Target, poly(3-hydroxybutyrate) depolymerase from Rhodocyclales (possibly a single domain): MSDIVITRKHTLGLRKARAAAERVAADLQARFDLVYTWSDSNSLVFDRPGVAGQLALARHEVALTVRLGLFYRPFRAALEDEIHAYFDREFAG

Starting nanobody, numbered sequentially along the chain: QVQLVESGGGLVQAGGSLRLSCAASGRILIILSSAWFRQAPGKEREFVAAVQYGGSTEYADSVKGRFTISRDNAKNTVFLQMNSLKPEDTAVYYCAALVRYLRDGNIGIDLYWGQGTQVTVSS

Backbone model:
Amino acid sequence: MSDIVITRKHTLGLRKARAAAERVAADLQARFDLVYTWSDSNSLVFDRPGVAGQLALARHEVALTVRLGLFYRPFRAALEDEIHAYFDREFAG
Amino acid sequence: QVQLVESGGGLVQAGGSLRLSCAASGRILIILSSAWFRQAPGKEREFVAAVQYGGSTEYADSVKGRFTISRDNAKNTVFLQMNSLKPEDTAVYYCAALVRYLRDGNIGIDLYWGQGTQVTVSS
């Protein structure tokens, strides 16, 4: 069960979507001090103590799922709001 | 670095009141959300109350109506007013905050914890 689920439609195509996903992952890494790796050609995984997630790409859609440790859950709404700002920048329109 | 320091704990008789404070210091851009947790001997740490930047609050069922969380954004301080205290409220109380901070010219966001303050409620 995921604590945060964010989905965006996009018209980038997969090559540009992968580039955008890398930028989002790099921003999350810098802002949240986490590590990410590509788990396959269309999926990034990331984690740190108390936060784990996956960013999955399709031709017309990107989806982020995040699981939060017990002590992060009261902060879910604030974290979700911060993540929406990154997605609005990278996958808008 | 960001640091959180709790104060206001102590020994009180059942039915009494205490007010806990949590002061945050460091290169803080904004405190996005603050919360109190507590841990009684032999038990796991549990959620008590949270307050968001915009002022909305959430409480554990066991403290609703007795405890009030509030924040002073100008002083980067969060408070827990604890009324009608019961022996089962005895615990170490921990402040936690999700902070947007500045590090080496970059913005970071992380969860910070205080060291805790003891509250003991005698019957």
């Amino acid at each position: 069960m995921s604590d945060i689920v964010i989905t965006r439609k996009h018209t980038l195509g997969l090559r540009k979507a992968r580039a955008a996903a890398e930028r989002v992952a790099a921003d999350l890494q810098a802002r949240f001090d986490l590590v990410y790796t590509w788990s396959d050609s269309n999926s990034l995984v990331f984690d740190r103590p108390g936060v784990a997630g996956q960013l999955a790409l399709a031709r017309h859609e990107v989806a982020l799922t995040v699981r939060l440790g017990l002590f992060y859950r009261p902060f879910r709404a604030a974290l979700e709001d911060e993540i929406h700002a990154y997605f609005d920048r990278e996958f808008a329109g | 670095q960001v640091q959180l320091v709790e104060s206001g704990g102590g020994l009180v008789q059942a039915g009494g009141s205490l007010r806990l404070s949590c002061a945050a210091s460091g290169r803080i851009l904004i405190i996005l959300s603050s919360a109190w947790f507590r841990q009684a001997p032999g038990k796991e740490r549990e959620f008590v109350a949270a307050v968001q930047y915009g002022g909305s609050t959430e409480y554990a069922d066991s403290v609703k109506g007795r405890f009030t969380i509030s924040r002073d954004n100008a002083k980067n301080t969060v408070f827990l007013q604890m009324n009608s205290l019961k022996p089962e409220d005895t615990a170490v109380y921990y402040c936690a905050a999700l902070v947007r901070y500045l590090r080496d010219g970059n913005i970071g966001i992380d969860l910070y914890w205080g060291q805790g303050t003891q509250v003991t409620v005698s019957s």

All structures and effects on binding described here are computed predictions, not measurements.

## Round 1

Following A35->F/G108->Y in the nanobody, predicted binding to the target is greatly reduced. In the starting design, which serves as the first template, A35 in CDR1 rests against target F75, and G108 in CDR3 only grazes target R31. With two aromatic rings added, the variant cannot be placed reliably on the target. Crowding of F75 by the ring at 35 is plausible, but neither substitution is tested alone. The template is unchanged.

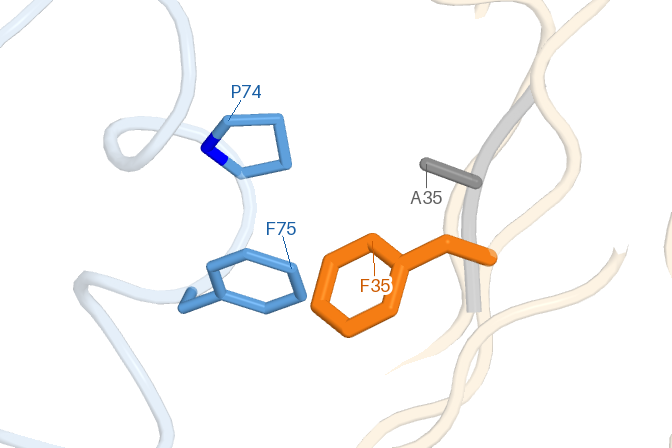
A35->F near target P74 and F75, with the old side chain in gray, the new one in orange and target residues in blue. In every panel, a dashed line is a polar contact in that particular model; the text follows the consensus of the predictions, so the two can differ.

## Round 2

A97->F/L98->M, both in CDR3, leaves predicted binding essentially unchanged. Position 97 makes only glancing contact with target F75 as either alanine or phenylalanine, so the ring adds little to the interface. L98 lies against target F75, A78 and L79, and methionine keeps F75 and L79 while losing A78. This hydrophobic patch seems able to accept another nonpolar side chain of similar size. Neither substitution is kept.

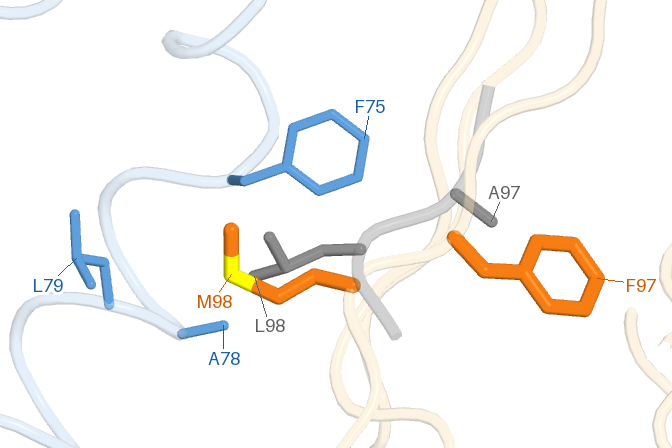
L98->M and A97->F with target F75, A78 and L79.

## Round 3

For the S33->N/R100->D variant, the predicted strength of binding drops. Position 33 in CDR1 touches target F75 before and after. In CDR3, R100 forms a salt bridge with target E82, whereas aspartate pairs with target R31 and brings a negative charge close to E82.

The binder also loses the hydrogen bond from Q52 to the target P74 backbone and the contact of A96 with F75, although I109 gains one with R31. Charge repulsion and a disturbed fit around F75 could both contribute. The template stays as it is.

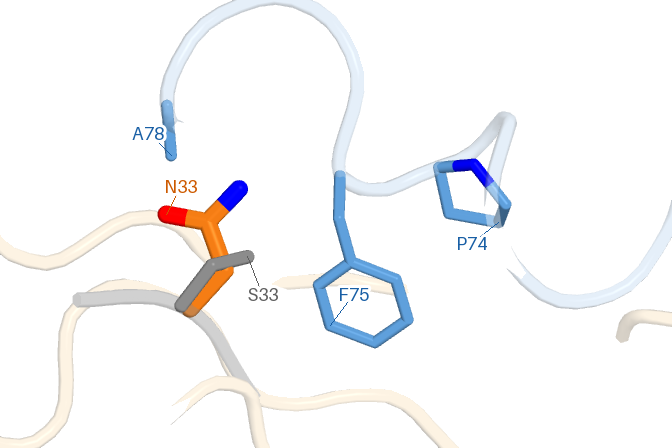
S33->N beside target P74, F75 and A78.

## Round 4

For the A96->S variant, the modelled interface binds about as well as the template's. The methyl group of A96 in CDR3 sits against target F75, and serine only brushes that ring. A small polar group appears tolerable here, though it offers no clear gain, and alanine is retained.

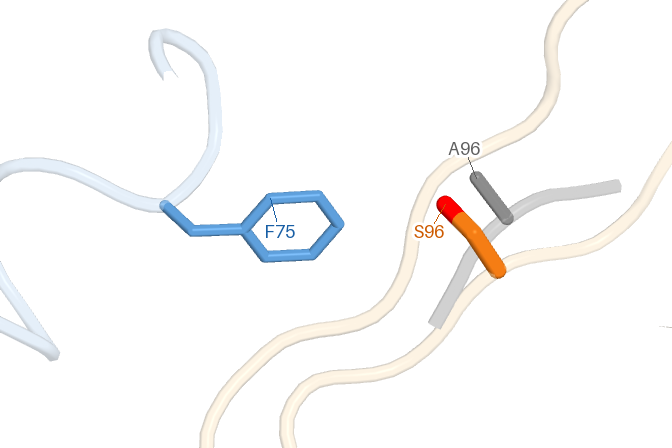
A96->S next to target F75.

## Round 5

Given S33->A/L98->F, the variant is expected to surpass the template in binding the target. Both positions keep their partners: target F75 for residue 33, and target F75, A78 and L79 for residue 98. Alanine removes a hydroxyl from beside an aromatic ring and phenylalanine offers more nonpolar surface, so either could suit this patch.

Elsewhere, binder R103 gains a hydrogen bond to the target A30 backbone and a contact with R31, while binder I109 loses touch with E82. The variant becomes the template.

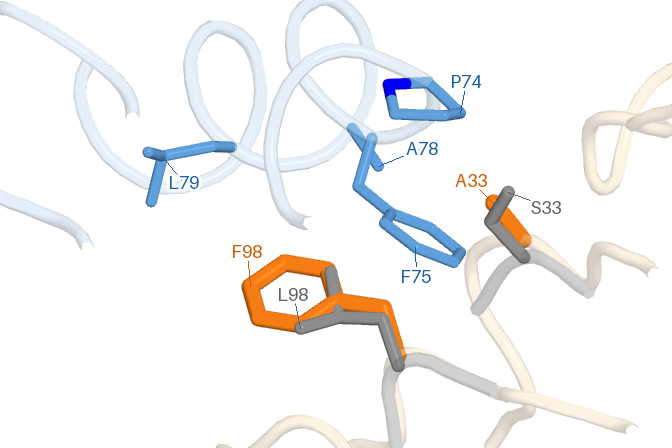
L98->F and S33->A with target P74, F75, A78 and L79.

## Round 6

Following Y53->R/F98->L, predicted binding is enhanced. The restored leucine meets the same target residues as phenylalanine, F75, A78 and L79. Position 53 in CDR2 has no consistent target contact as either tyrosine or arginine. Binder I109 now reaches target F32 and regains E82, while binder R103 loses its contact with R31.

The contacts at the substituted positions do not explain the gain, though a ring at 98 is evidently not required. This variant, which differs from the start by S33->A/Y53->R, is the new template.

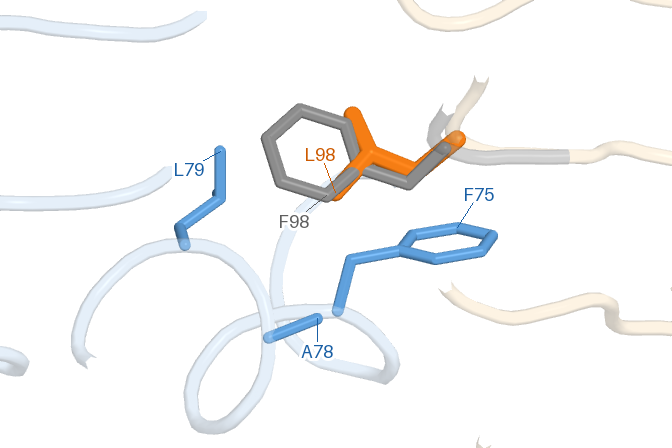
F98->L against target F75, A78 and L79.

## Round 7

S34->M/N106->V weakens predicted binding. Residue 34 in CDR1 remains at the fringe of target F75 despite the longer side chain. In CDR3, N106 grazes target R31, and valine instead lies against target A30. That added contact does not account for the decline, which may come from a less favorable loop shape at either site. Both substitutions are dropped.

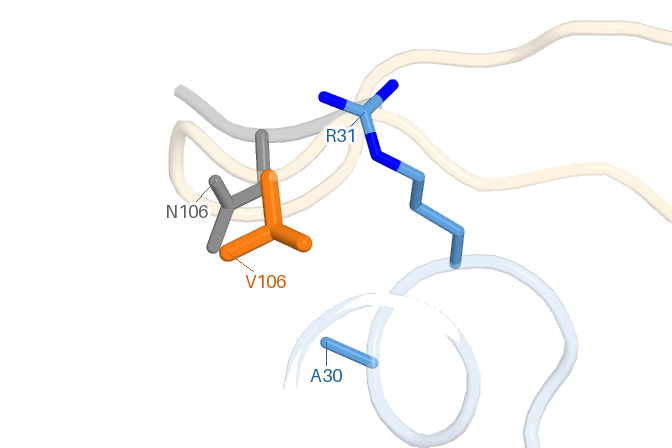
N106->V near target A30 and R31.

## Round 8

For the V99->I variant, the computed strength of binding falls. Neither side chain at this CDR3 position holds a lasting contact with the target, but the neighboring L98 loses its contact with target A78. The extra carbon may nudge the loop, an example of how a residue can matter without touching the target. V99 stays.

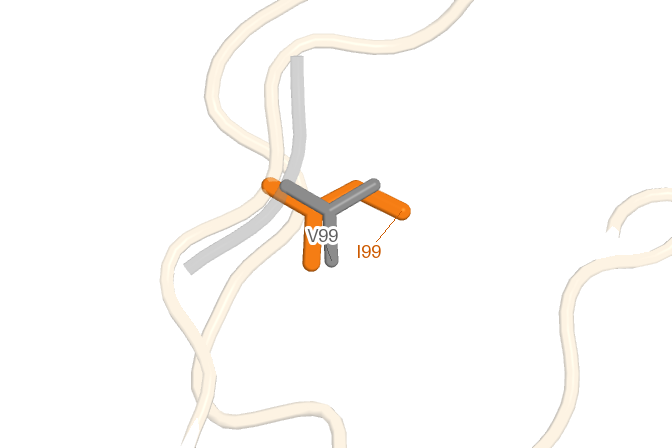
V99->I, with no target residue close enough to be drawn.

## Round 9

For the L98->M/I109->Q variant, the modelled interface binds far worse. Methionine again keeps target F75 and L79 and loses A78, this time also reaching Y72. In the template, I109 in CDR3 forms a backbone-to-backbone hydrogen bond with target R31 and lies against F32 and E82. Glutamine keeps that bond and F32, but trades E82 for contact with R31. Binder I107 loses its own contact with R31.

Since M98 was part of a neutral pair in round 2, the likelier cause is a polar amide replacing isoleucine beside F32, although the two backgrounds differ. The template is retained.

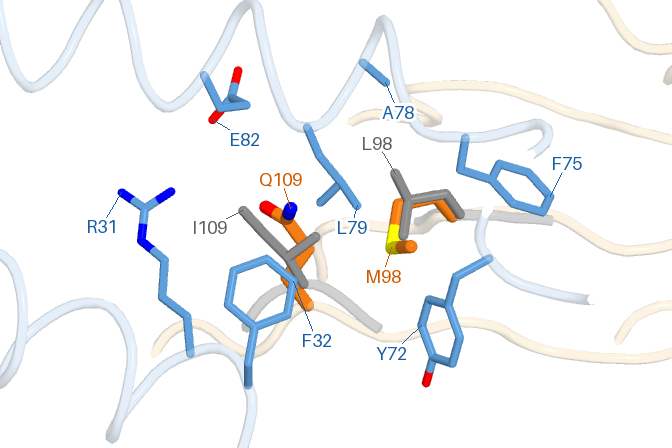
I109->Q and L98->M with target R31, F32, Y72, F75, A78, L79 and E82.

## Round 10

Given S34->N/D110->E, the variant is expected to fall short of the template in binding. Residue 34 still makes only marginal contact with target F75. D110 in CDR3 forms a salt bridge with R48 on a target strand, while glutamate, with the same charge and one more carbon, finds no stable partner. Binder I107 also slips off target R31.

Matching the charge does not preserve the bridge. The decline could nevertheless arise at 34, where both replacements of serine occur in variants predicted to be weaker. Neither substitution is carried forward.

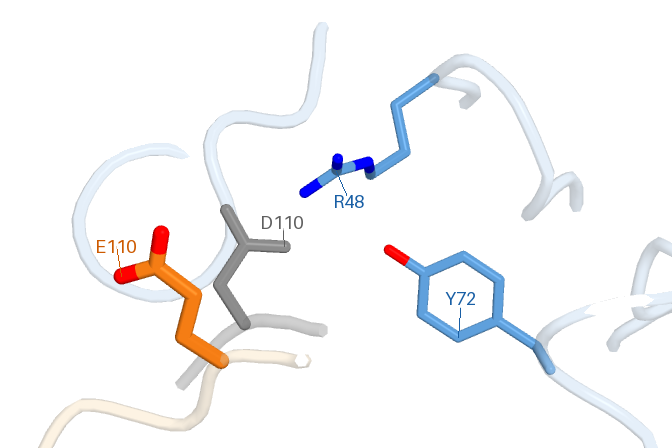
D110->E near target R48 and Y72.

## Round 11

Following Q52->K/D110->G, predicted binding is sharply reduced. Q52 in CDR2 hydrogen-bonds to the backbone of target P74, and lysine gives this up to lie against A77. Glycine at 110 cannot bridge to target R48, and binder I107 again loses R31. Polar contacts thus disappear at two separate sites, and glycine may also loosen CDR3, but the shares cannot be separated. The template is unchanged.

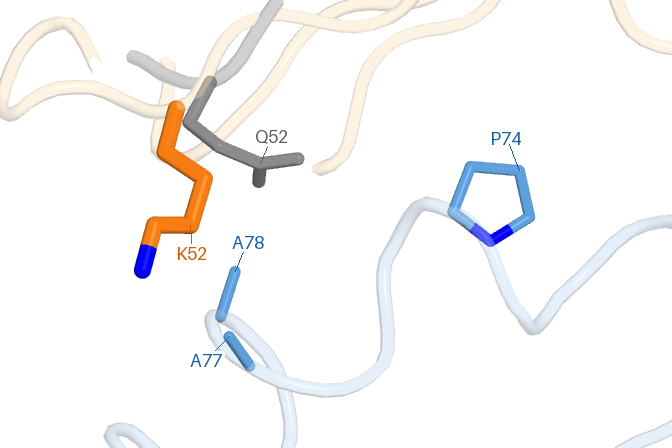
Q52->K with target P74, A77 and A78.

## Round 12

I107->V leaves predicted binding about where it was. Both branched side chains at this CDR3 position rest against target R31, suggesting that the extra carbon of isoleucine contributes little. The template keeps I107.

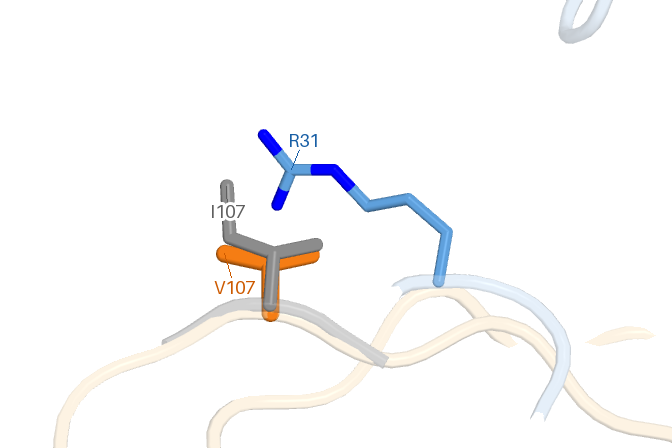
I107->V beside target R31.

## Round 13

For the G108->K variant, the predicted strength of binding grows. Where glycine only skims target R31, lysine hydrogen-bonds to the backbone of target A30 and forms a salt bridge with D33. Binder R103 also gains a salt bridge with D33.

A long, flexible side chain with a positive tip appears well suited to reaching both a backbone carbonyl and the nearby acid. As the only substitution in this round, it can be credited with the gain, and it enters the template.

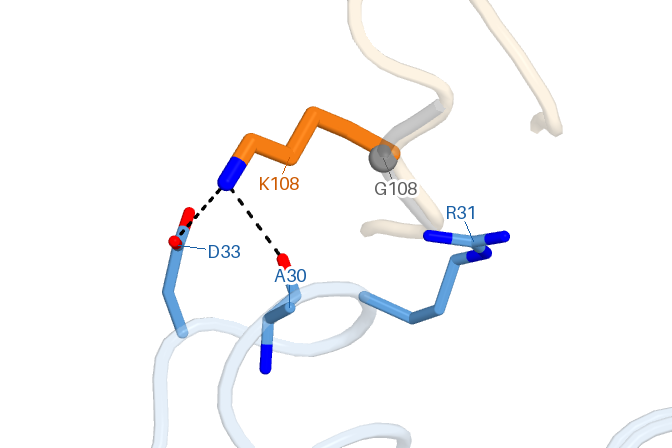
G108->K with target A30, R31 and D33.

## Round 14

For the I107->V variant of the new template, the modelled interface binds much as before. Valine keeps the contact with target R31 and adds a backbone hydrogen bond to it, and binder I109 now touches R31 too. These additions bring no clear benefit, in line with round 12, so I107 remains.

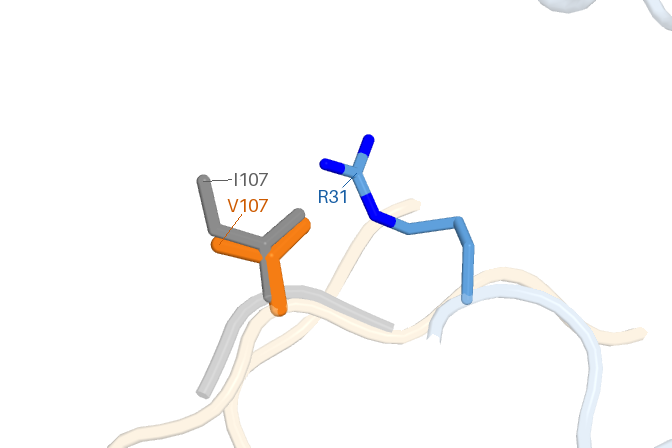
I107->V and target R31 in the K108 background.

## Round 15

Given I109->W/D110->V, the variant is expected to fall far short of the template in binding. Tryptophan keeps the backbone hydrogen bond with target R31 and the contacts with F32 and E82. It also spreads across L28, R31, L79, I83 and Y86 and hydrogen-bonds to E82, while binder L111 gains target F71. Valine at 110 loses the salt bridge with target R48, and binder R103 loses its bridge with D33.

A longer list of contacts need not mean a better interface. The large ring may force the loop out of its preferred position, or valine may be a poor fit at 110. Both are discarded.

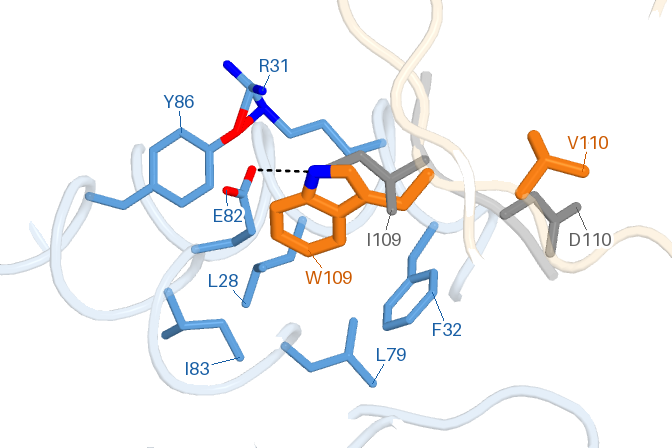
I109->W and D110->V, with target L28, R31, F32, L79, E82, I83 and Y86 drawn.

## Round 16

Following I107->V/D110->R, predicted binding is largely unaltered. Valine holds on to target R31, as before. Arginine at 110 gives up the salt bridge with target R48 and lies against D33, while binder R103 loses its bridge to D33.

With I107->V neutral alone, the charge reversal appears to be tolerated. The R48 bridge is therefore probably dispensable in this background, and its loss is not a sufficient explanation for rounds 10, 11 and 15. The template is kept.

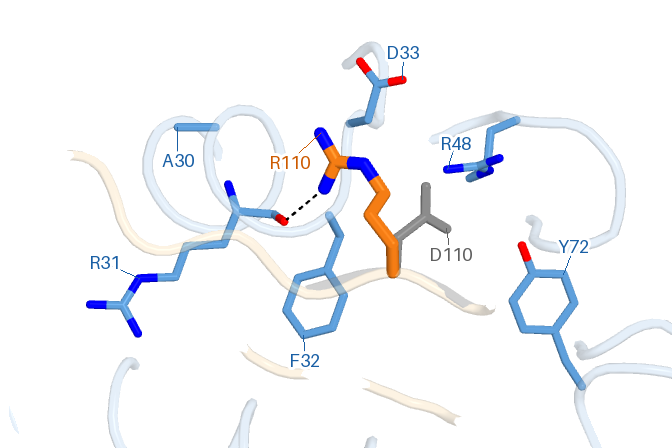
D110->R among target A30, R31, F32, D33, R48 and Y72.

## Final design and target preferences

The best design is the round 13 template, carrying S33->A/Y53->R/G108->K. It has a confidently modelled interface and is predicted to bind far better than the start.

Final sequence: QVQLVESGGGLVQAGGSLRLSCAASGRILIILASAWFRQAPGKEREFVAAVQRGGSTEYADSVKGRFTISRDNAKNTVFLQMNSLKPEDTAVYYCAALVRYLRDGNIKIDLYWGQGTQVTVSS

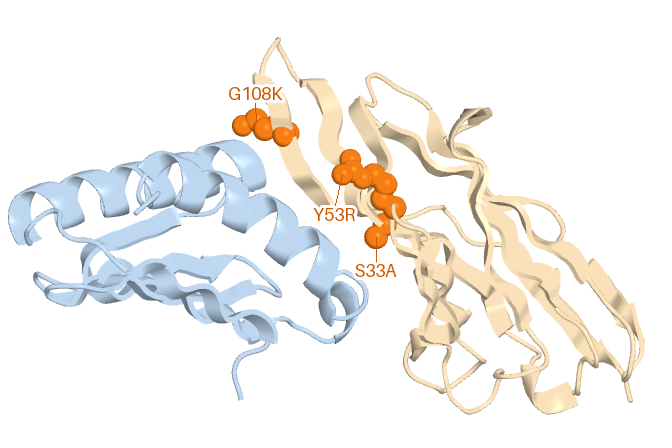
The whole final complex, with the target in pale blue, the binder in pale orange and side chains that differ from the start as orange spheres.

The predictions favor a nonpolar surface around target F75, supplied by small side chains at binder 33, 35 and 96 and by L98 and L111. L98 extends to target A78 and L79, and L111 to Y72. Framework residues F37, R45, F47 and W113 cover target F71 and P74, though they were never varied. Binder Q52 adds a hydrogen bond to the P74 backbone.

Around this core, the predictions favor positive side chains facing the target's acids: R100 at E82, and R103 and K108 at D33. K108 is the one gain isolated by a single substitution. Binder 107 accepts isoleucine or valine against target R31, and 109 fares best as isoleucine, a medium-sized hydrophobic residue between target F32 and E82. D110 pairs with target R48, but arginine also serves there. R53 is retained without an evident role in the interface.

The clearest substitution to avoid is V99->I. Evidence from pairs also argues for caution with a large ring at 35 or 109, tyrosine at 108, glutamine at 109, an acid at 100, lysine at 52 and larger side chains at 34.